A binder for this site on a thioredoxin domain-containing protein has to deal with mixed chemistry. Hydrophobic side chains on helices and loops lie alongside charged residues and exposed backbone, and covering the greasy parts risks stripping water from polar groups that then need new partners.

The target sequence is: MSLKPSVNKNDHIQGNANAELVIVEYGDYQCPYCGAAYPVLKELMDEFGNQVQFVFRNFPLSEMHQYARPAAIAAEAANLQGKFWEMHDAIYENQQYLNKDLLQEIAEKLNLNINQFKNDIESSELAEKVDSDFESGIISGVNGTPSFFVNGKKFNGGATDLLELVRENVIN

The starting design is an 84-residue minibinder: SKLLEEIMKLLAELVKSSEEAKEEMRKWAEEFGKRNSERHKYFLEGILEDGLQPQSKEVLSQIATEEQQQEIKNKAEEVVKRNQ

Co-folded model of the target and the binder:
């Protein structure tokens, strides 16, 4: 199945925004499989970040994971202060302690404007962004987390398989 | 739940089934999506094309009521049994 919509200005991009190799992850901040994938994806970006465009889209499984949607909204709020990836990373690195207090603690540690952060996490606009990501995942054929798309096509594999694919296709 | 677990087992078996079985389920999923939600069609099509993924049970729980889950189970079971 194909990615819908294609990567656009509303996406969170890490690495090289002009790279020909484009990876999109649909992930849930409370999903243990996404947590396990995180260090492998970090390694991928450490090794190939100049040659890869990496995008994260929210796919919170809110029925099973009570803090997944709050975490997604918190990352979007941190984005408004230029700290999306720092919040994203800190959430996964502390996944076992995830709750609303942890999200507040991370915001403080990142030196975010806390009054702005508290107001932003109540924003209907950020909630709508998170919900739009979820819907786009469903339309794109996401049937579990994490799910990966490579150049707009759904990738059948985990983060380790993805790292191996990148190593094979990014030749010096 | 037991219902979700039974559905996952049936869908895993369908993924390994003949193209005829998968096409039958795909056609039903299209009709089921029209009666309920396109979310159900996309979910089932994705499973049939790419197989189960981590957390597929949780995705189904999020997008389908127990009644809709029961309908999916009944159809998947019918297709699996017809193709044994």
């Amino acid at each position: 199945m194909s990615l819908k919509p294609s990567v656009n200005k509303n996406d969170h991009i890490q690495g090289n925004a002009n790279a020909e190799l484009v990876i999109v992850e649909y992930g849930d901040y409370q999903c243990p499989y996404c947590g396990a994938a995180y260090p492998v994806l970090k390694e991928l970006m450490d090794e190939f970040g100049n040659q890869v465009q990496f995008v994260f889209r929210n796919f919170p499984l809110s029925e099973m994971h009570q803090y997944a949607r709050p975490a997604a909204i918190a990352a979007e709020a941190a984005n408004l202060q230029g700290k999306f990836w720092e919040m994203h990373d800190a959430i996964y690195e502390n996944q076992q302690y995830l709750n609303k207090d942890l999200l507040q603690e991370i915001a403080e540690k990142l030196n975010l404007n806390i009054n702005q952060f508290k107001n932003d996490i109540e924003s209907s606009e950020l909630a709508e962004k998170v919900d739009s990501d979820f819907e786009s995942g469903i339309i794109s054929g996401v049937n579990g987390t994490p799910s990966f798309f490579v150049n707009g096509k759904k990738f059948n594999g985990g983060a380790t398989d993805l790292l191996e694919l990148v190593r094979e296709n990014v030749i010096n | 739940s037991k219902l979700l677990e039974e559905i996952m087992k049936l869908l895993a078996e369908l993924v390994k089934s003949s193209e005829e079985a998968k096409e039958e389920m795909r056609k039903w999923a299209e009709e089921f999506g029209k009666r309920n939600s396109e979310r159900h069609k996309y979910f089932l099509e994705g499973i049939l094309e790419d197989g189960l993924q981590p957390q597929s049970k949780e995705v189904l729980s999020q997008i389908a009521t127990e009644e809709q889950q029961q309908e999916i189970k009944n159809k998947a079971e019918e297709v699996v049994k017809r193709n044994q």

All structures and binding changes here are computed, not measured, and reflect how a prediction rates each variant's interface. Each variant is built on, and compared with, the best design so far, called the parent. Mutations are always in the binder.

V59H, in helix 4, gives a far poorer predicted binder. The valine rests against target F59, L61 and N143, whereas the histidine variant cannot be placed reliably on the target. A larger, more polar ring probably fits this spot badly.

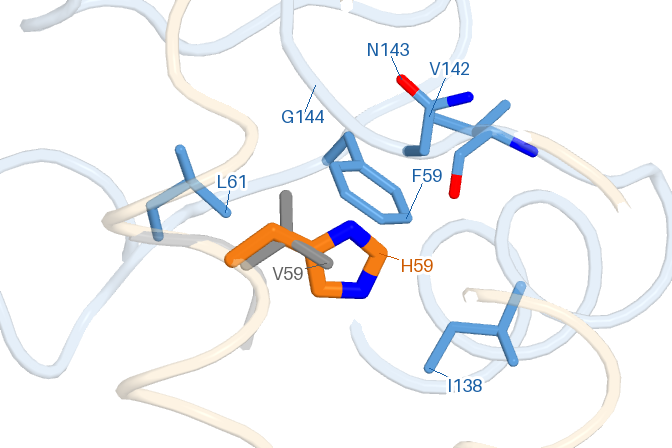
V59H, with the old side chain in gray, the new one in orange, and target residues including F59, L61 and N143 in blue. The close-ups each come from a single predicted structure, whose polar contacts are dashed; the description keeps to bonds found in a majority of the models.

With E58M, also in helix 4, the design is expected to be a stronger binder, and it becomes the parent. Both side chains lie against target M64, but methionine is plausibly a better match for that nonpolar neighbour than a carboxylate. Nearby, binder Q55 gains a hydrogen bond to the backbone of target T145.

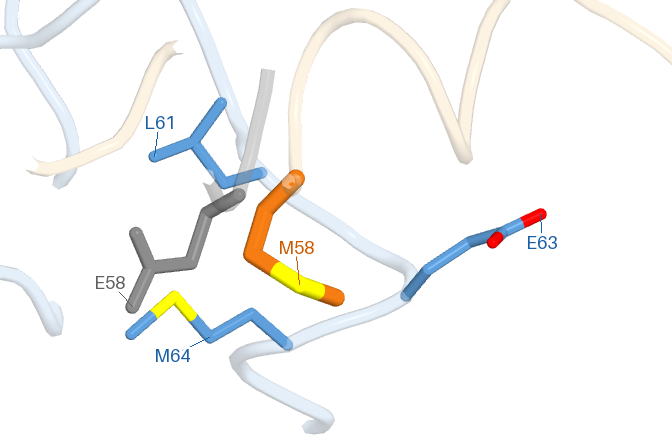
E58M beside target L61, E63 and M64.

Combining I47F in helix 3 with S61E and I63V in helix 4 leaves predicted binding about the same, so the parent stays. Position 47 loses most of its contact with target N143, position 61 trades a hydrogen bond to target E63 for contact with M64, and valine still reaches target F134 and I138. These changes may each be minor, or they may cancel.

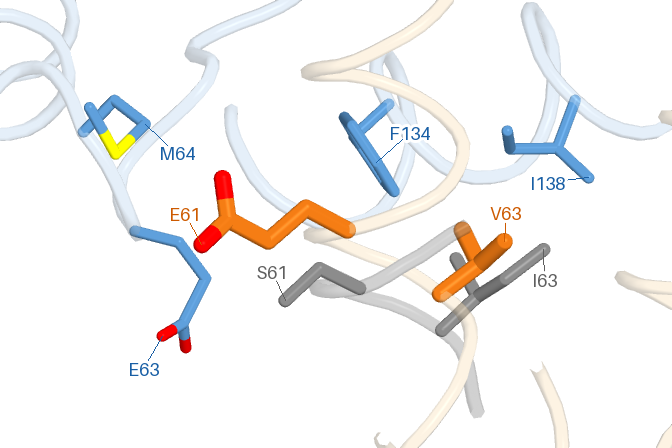
I63V and S61E with target E63, M64, F134 and I138.

Y42M, G46S and D50N, all in helix 3, make a better predicted binder and are carried forward together. Where glycine only grazed the target, serine nestles against its M1, G141 and N143, hydrogen bonding to N143 and the G141 backbone. Methionine keeps the tyrosine's contact with target I139, and position 50 exchanges a salt bridge with target K154 for a hydrogen bond to N156. The serine's bonds are an attractive explanation, but G46S is not tested alone.

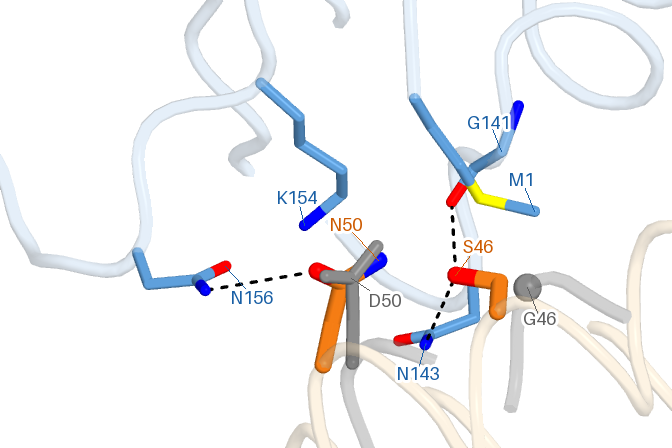
D50N and G46S with target M1, G141, N143, K154 and N156.

The variant carrying L52I and Q53R in the loop between helices 3 and 4, plus Q62N in helix 4, is expected to be a much weaker binder. It has no trustworthy bound structure, so only the parent offers clues. There, binder L52 hardly meets the target, but Q53 hydrogen bonds to target S147 and the backbone of G144 and P146, and binder Q62 to the backbone of target P60, S62 and E63. Arginine changes the bonding pattern and asparagine shortens the reach, so either could be responsible.

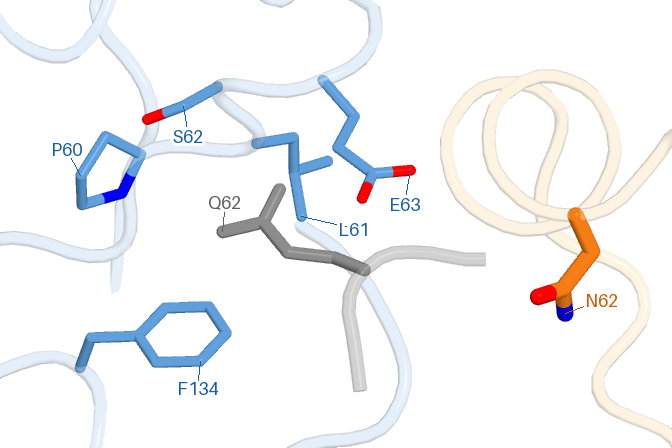
Q62N, with the variant laid onto the parent's pose, near target P60, L61, S62, E63 and F134.

Q55T, at the start of helix 4, yields a better predicted binder and joins the parent. The glutamine lies against target C31, Y33, L61 and G144, but by this stage has lost its bond to the T145 backbone. Threonine restores that hydrogen bond while still touching Y33 and L61, which suggests that a short polar side chain suits this position.

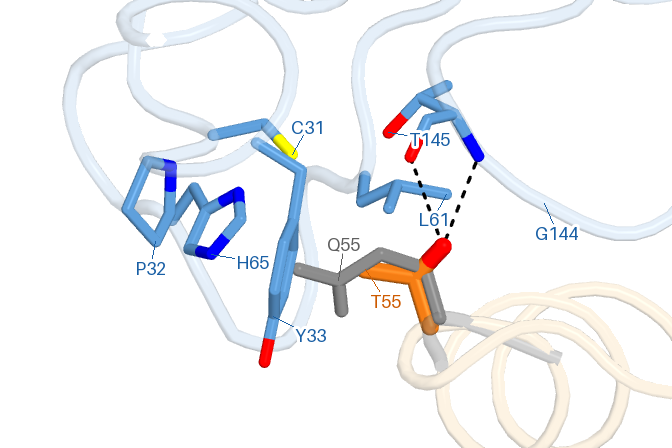
Q55T among target C31, Y33, L61, G144 and T145.

Making R39N in helix 3, P54I in the loop and Q62Y together produces a far poorer predicted binder. The salt bridge from position 39 to target E135 becomes a neutral side chain's hydrogen bond, while isoleucine keeps proline's contact with target Y33. Tyrosine leans on target S62, E63 and F134 but makes none of glutamine's backbone hydrogen bonds. Those lost polar interactions are likely causes, though the mutations cannot be separated.

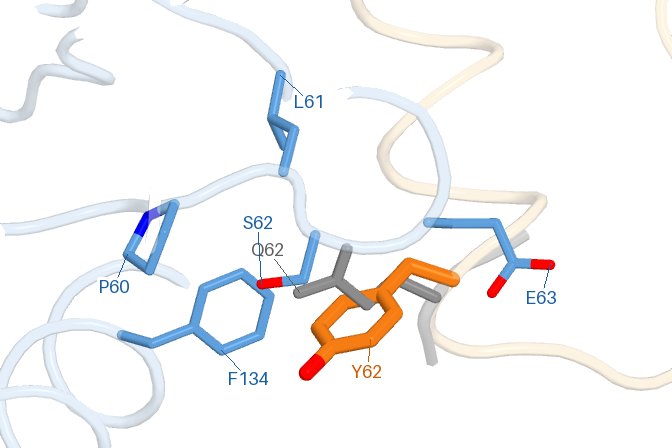
Q62Y against target P60, L61, S62, E63 and F134.

T55N is expected to bind about as well as the parent, which keeps its threonine. Asparagine gives up target Y33 and settles against G144 and T145, retaining the hydrogen bond to the T145 backbone and bonding to its side chain too. This fits the idea that reaching that backbone matters more than the exact packing.

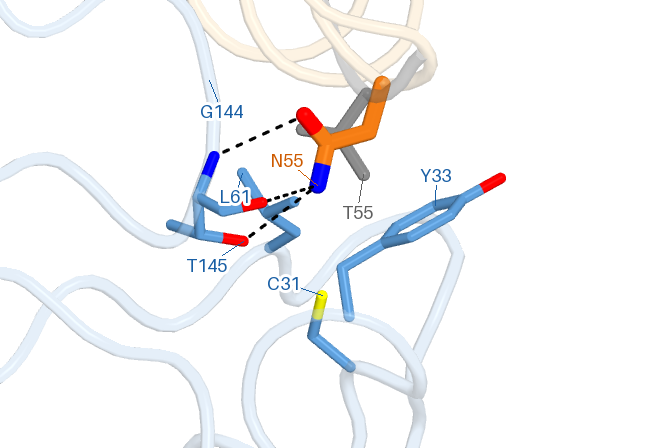
T55N with target Y33, L61, G144 and T145.

S56Y, V59N and Q62H, all in helix 4, give what is expected to be a much weaker binder, with no dependable placement on the target. In the parent, binder S56 hydrogen bonds to target N143, binder V59 sits against target F59 and N143, and binder Q62 grips loop backbone. Added bulk, a lost nonpolar contact and altered hydrogen bond geometry could all contribute.

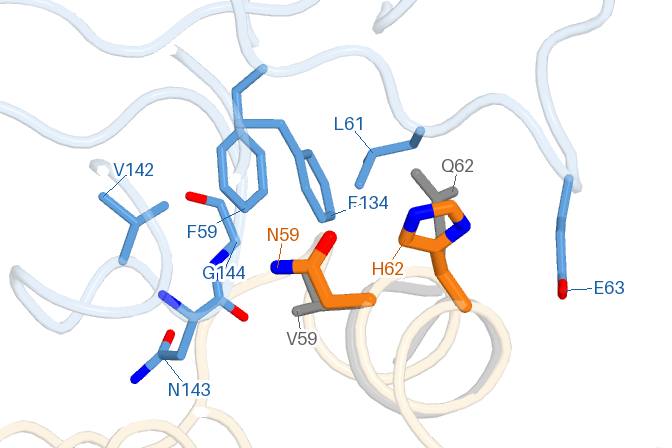
Q62H and V59N, with the variant overlaid on the parent's pose, near target F59, L61, E63, F134 and N143.

E45A and E49D in helix 3, with G51S in the loop, make no real difference to predicted binding and are not kept. Positions 45 and 49 only skim the target near M1, before and after. Position 51 bonds to target N143 through its own backbone, which serine can do as glycine does.

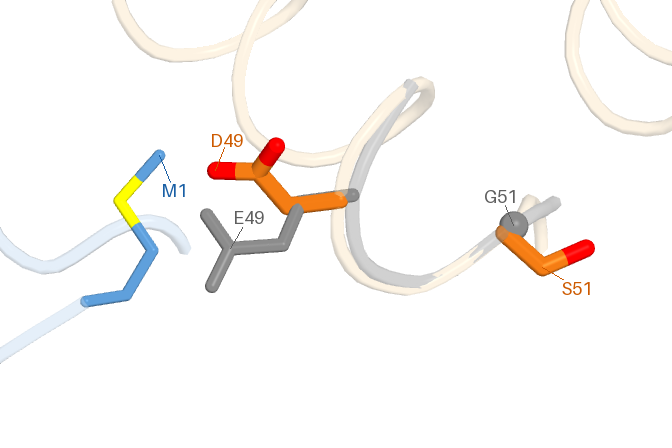
G51S and E49D shown with target M1.

V59Y makes the design a far poorer predicted binder. Tyrosine keeps contact with target F59 and N143 and adds L61, but binder S56 loses a hydrogen bond to target N143, and binder Q62 comes away from target F134. As with histidine, the ring seems too large, here disturbing its neighbours even as it touches more of the target.

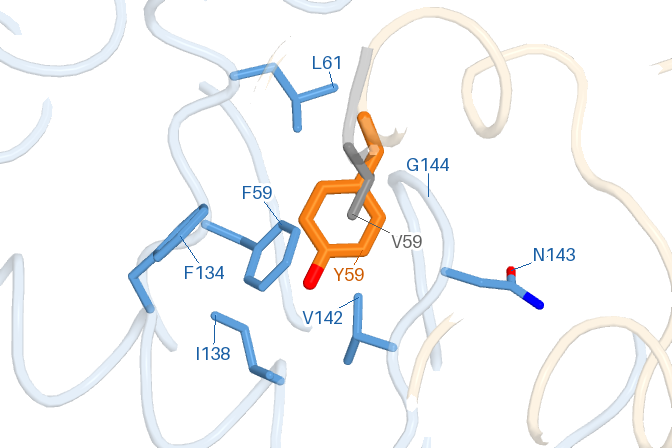
V59Y among target F59, L61, F134, I138 and N143.

With M42R, I47F and P54N, the expectation is a weaker binder. Arginine adds packing and a hydrogen bond to the backbone of target I139, but brings its positive charge close to target K4. Phenylalanine again scarcely reaches target N143, and asparagine replaces a rigid proline against target Y33. Charge repulsion or a looser binder loop might outweigh the gains.

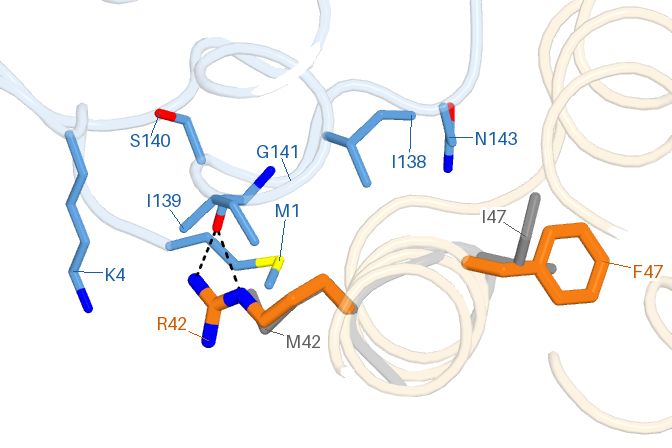
M42R and I47F with target M1, K4, I138, I139 and N143.

R39M and E45Q in helix 3, together with T55E, make a poorer predicted binder. Methionine lies along target E135, I138 and I139 but cannot form arginine's salt bridge, and position 45 remains peripheral. Glutamate at 55 touches target C31, Y33 and L61 without bonding to the T145 backbone. Either missing polar interaction could account for the decline.

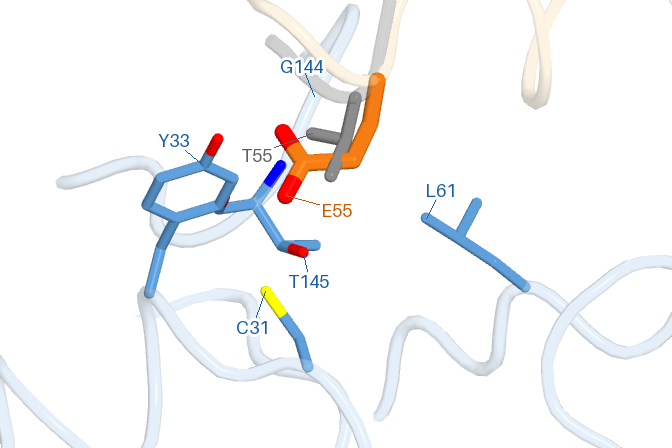
T55E beside target C31, Y33, L61 and T145.

M58H is neither a better nor a poorer predicted binder, and methionine stays. Both residues rest on target L61 and M64. Since histidine serves equally well, the earlier gain from E58M may owe more to removing the carboxylate than to methionine itself.

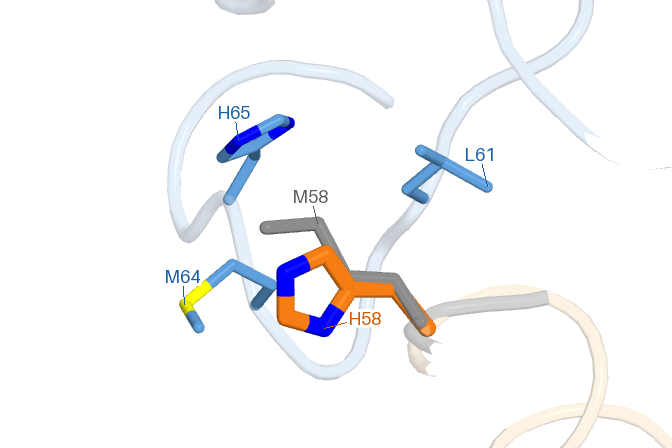
M58H next to target L61, M64 and H65.

The S56D variant is expected to be a weaker binder. Serine hydrogen bonds to both the backbone and the side chain of target N143, and aspartate keeps only the side-chain bond. A likely reason is that a hydroxyl can donate a hydrogen bond, whereas a carboxylate can only accept.

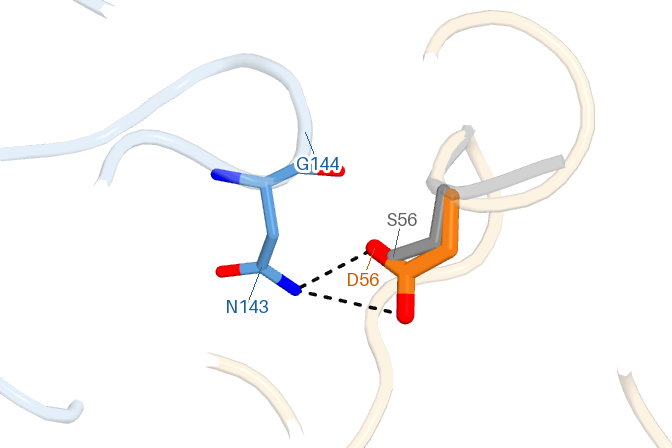
S56D beside target N143 and G144.

N50D, a return to the starting residue, leaves predicted binding essentially unchanged and is not adopted. Simple contact with target K154 becomes a salt bridge again, perhaps too exposed to water to add much. This suggests that the earlier helix 3 gain came mainly from Y42M, G46S or both.

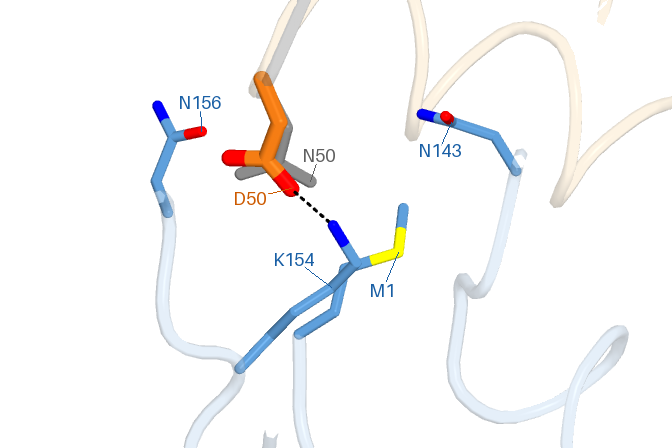
N50D with target M1, N143, K154 and N156.

The best design overall carries Y42M, G46S, D50N, Q55T and E58M. It is a far better predicted binder than the start, and its interface is modelled with confidence.

Its sequence is: SKLLEEIMKLLAELVKSSEEAKEEMRKWAEEFGKRNSERHKMFLESILENGLQPTSKMVLSQIATEEQQQEIKNKAEEVVKRNQ

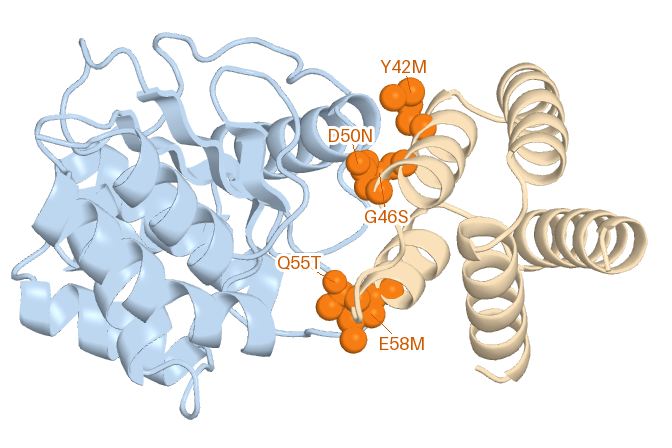
The whole final complex, with the target in pale blue, the binder in pale orange and side chains that differ from the start as orange spheres.

For this target, the predictions favor compact, uncharged polar side chains that hydrogen bond to its loop backbone. On the binder, that means threonine or asparagine at 55 for target T145, and serine at 56 for target N143. Binder S46, Q53 and Q62 follow the same pattern, although their evidence comes from combined mutations.

Around those bonds, the predictions favor modest packing: a small nonpolar valine at binder position 59, methionine or histidine at 58 against target M64, and an aliphatic residue at 63 against target F134 and I138. Binder R39, paired with target E135, and binder P54, against target Y33, look worth keeping, though neither is tested alone. Binder positions 45, 49, 50 and 51 appear tolerant.

The clearest things to avoid are a bulky ring at binder position 59 and a carboxylate at 56 or 58. With less certainty, the predictions also disfavor glutamate at 55, replacing binder Q62, and placing positive charge near target K4.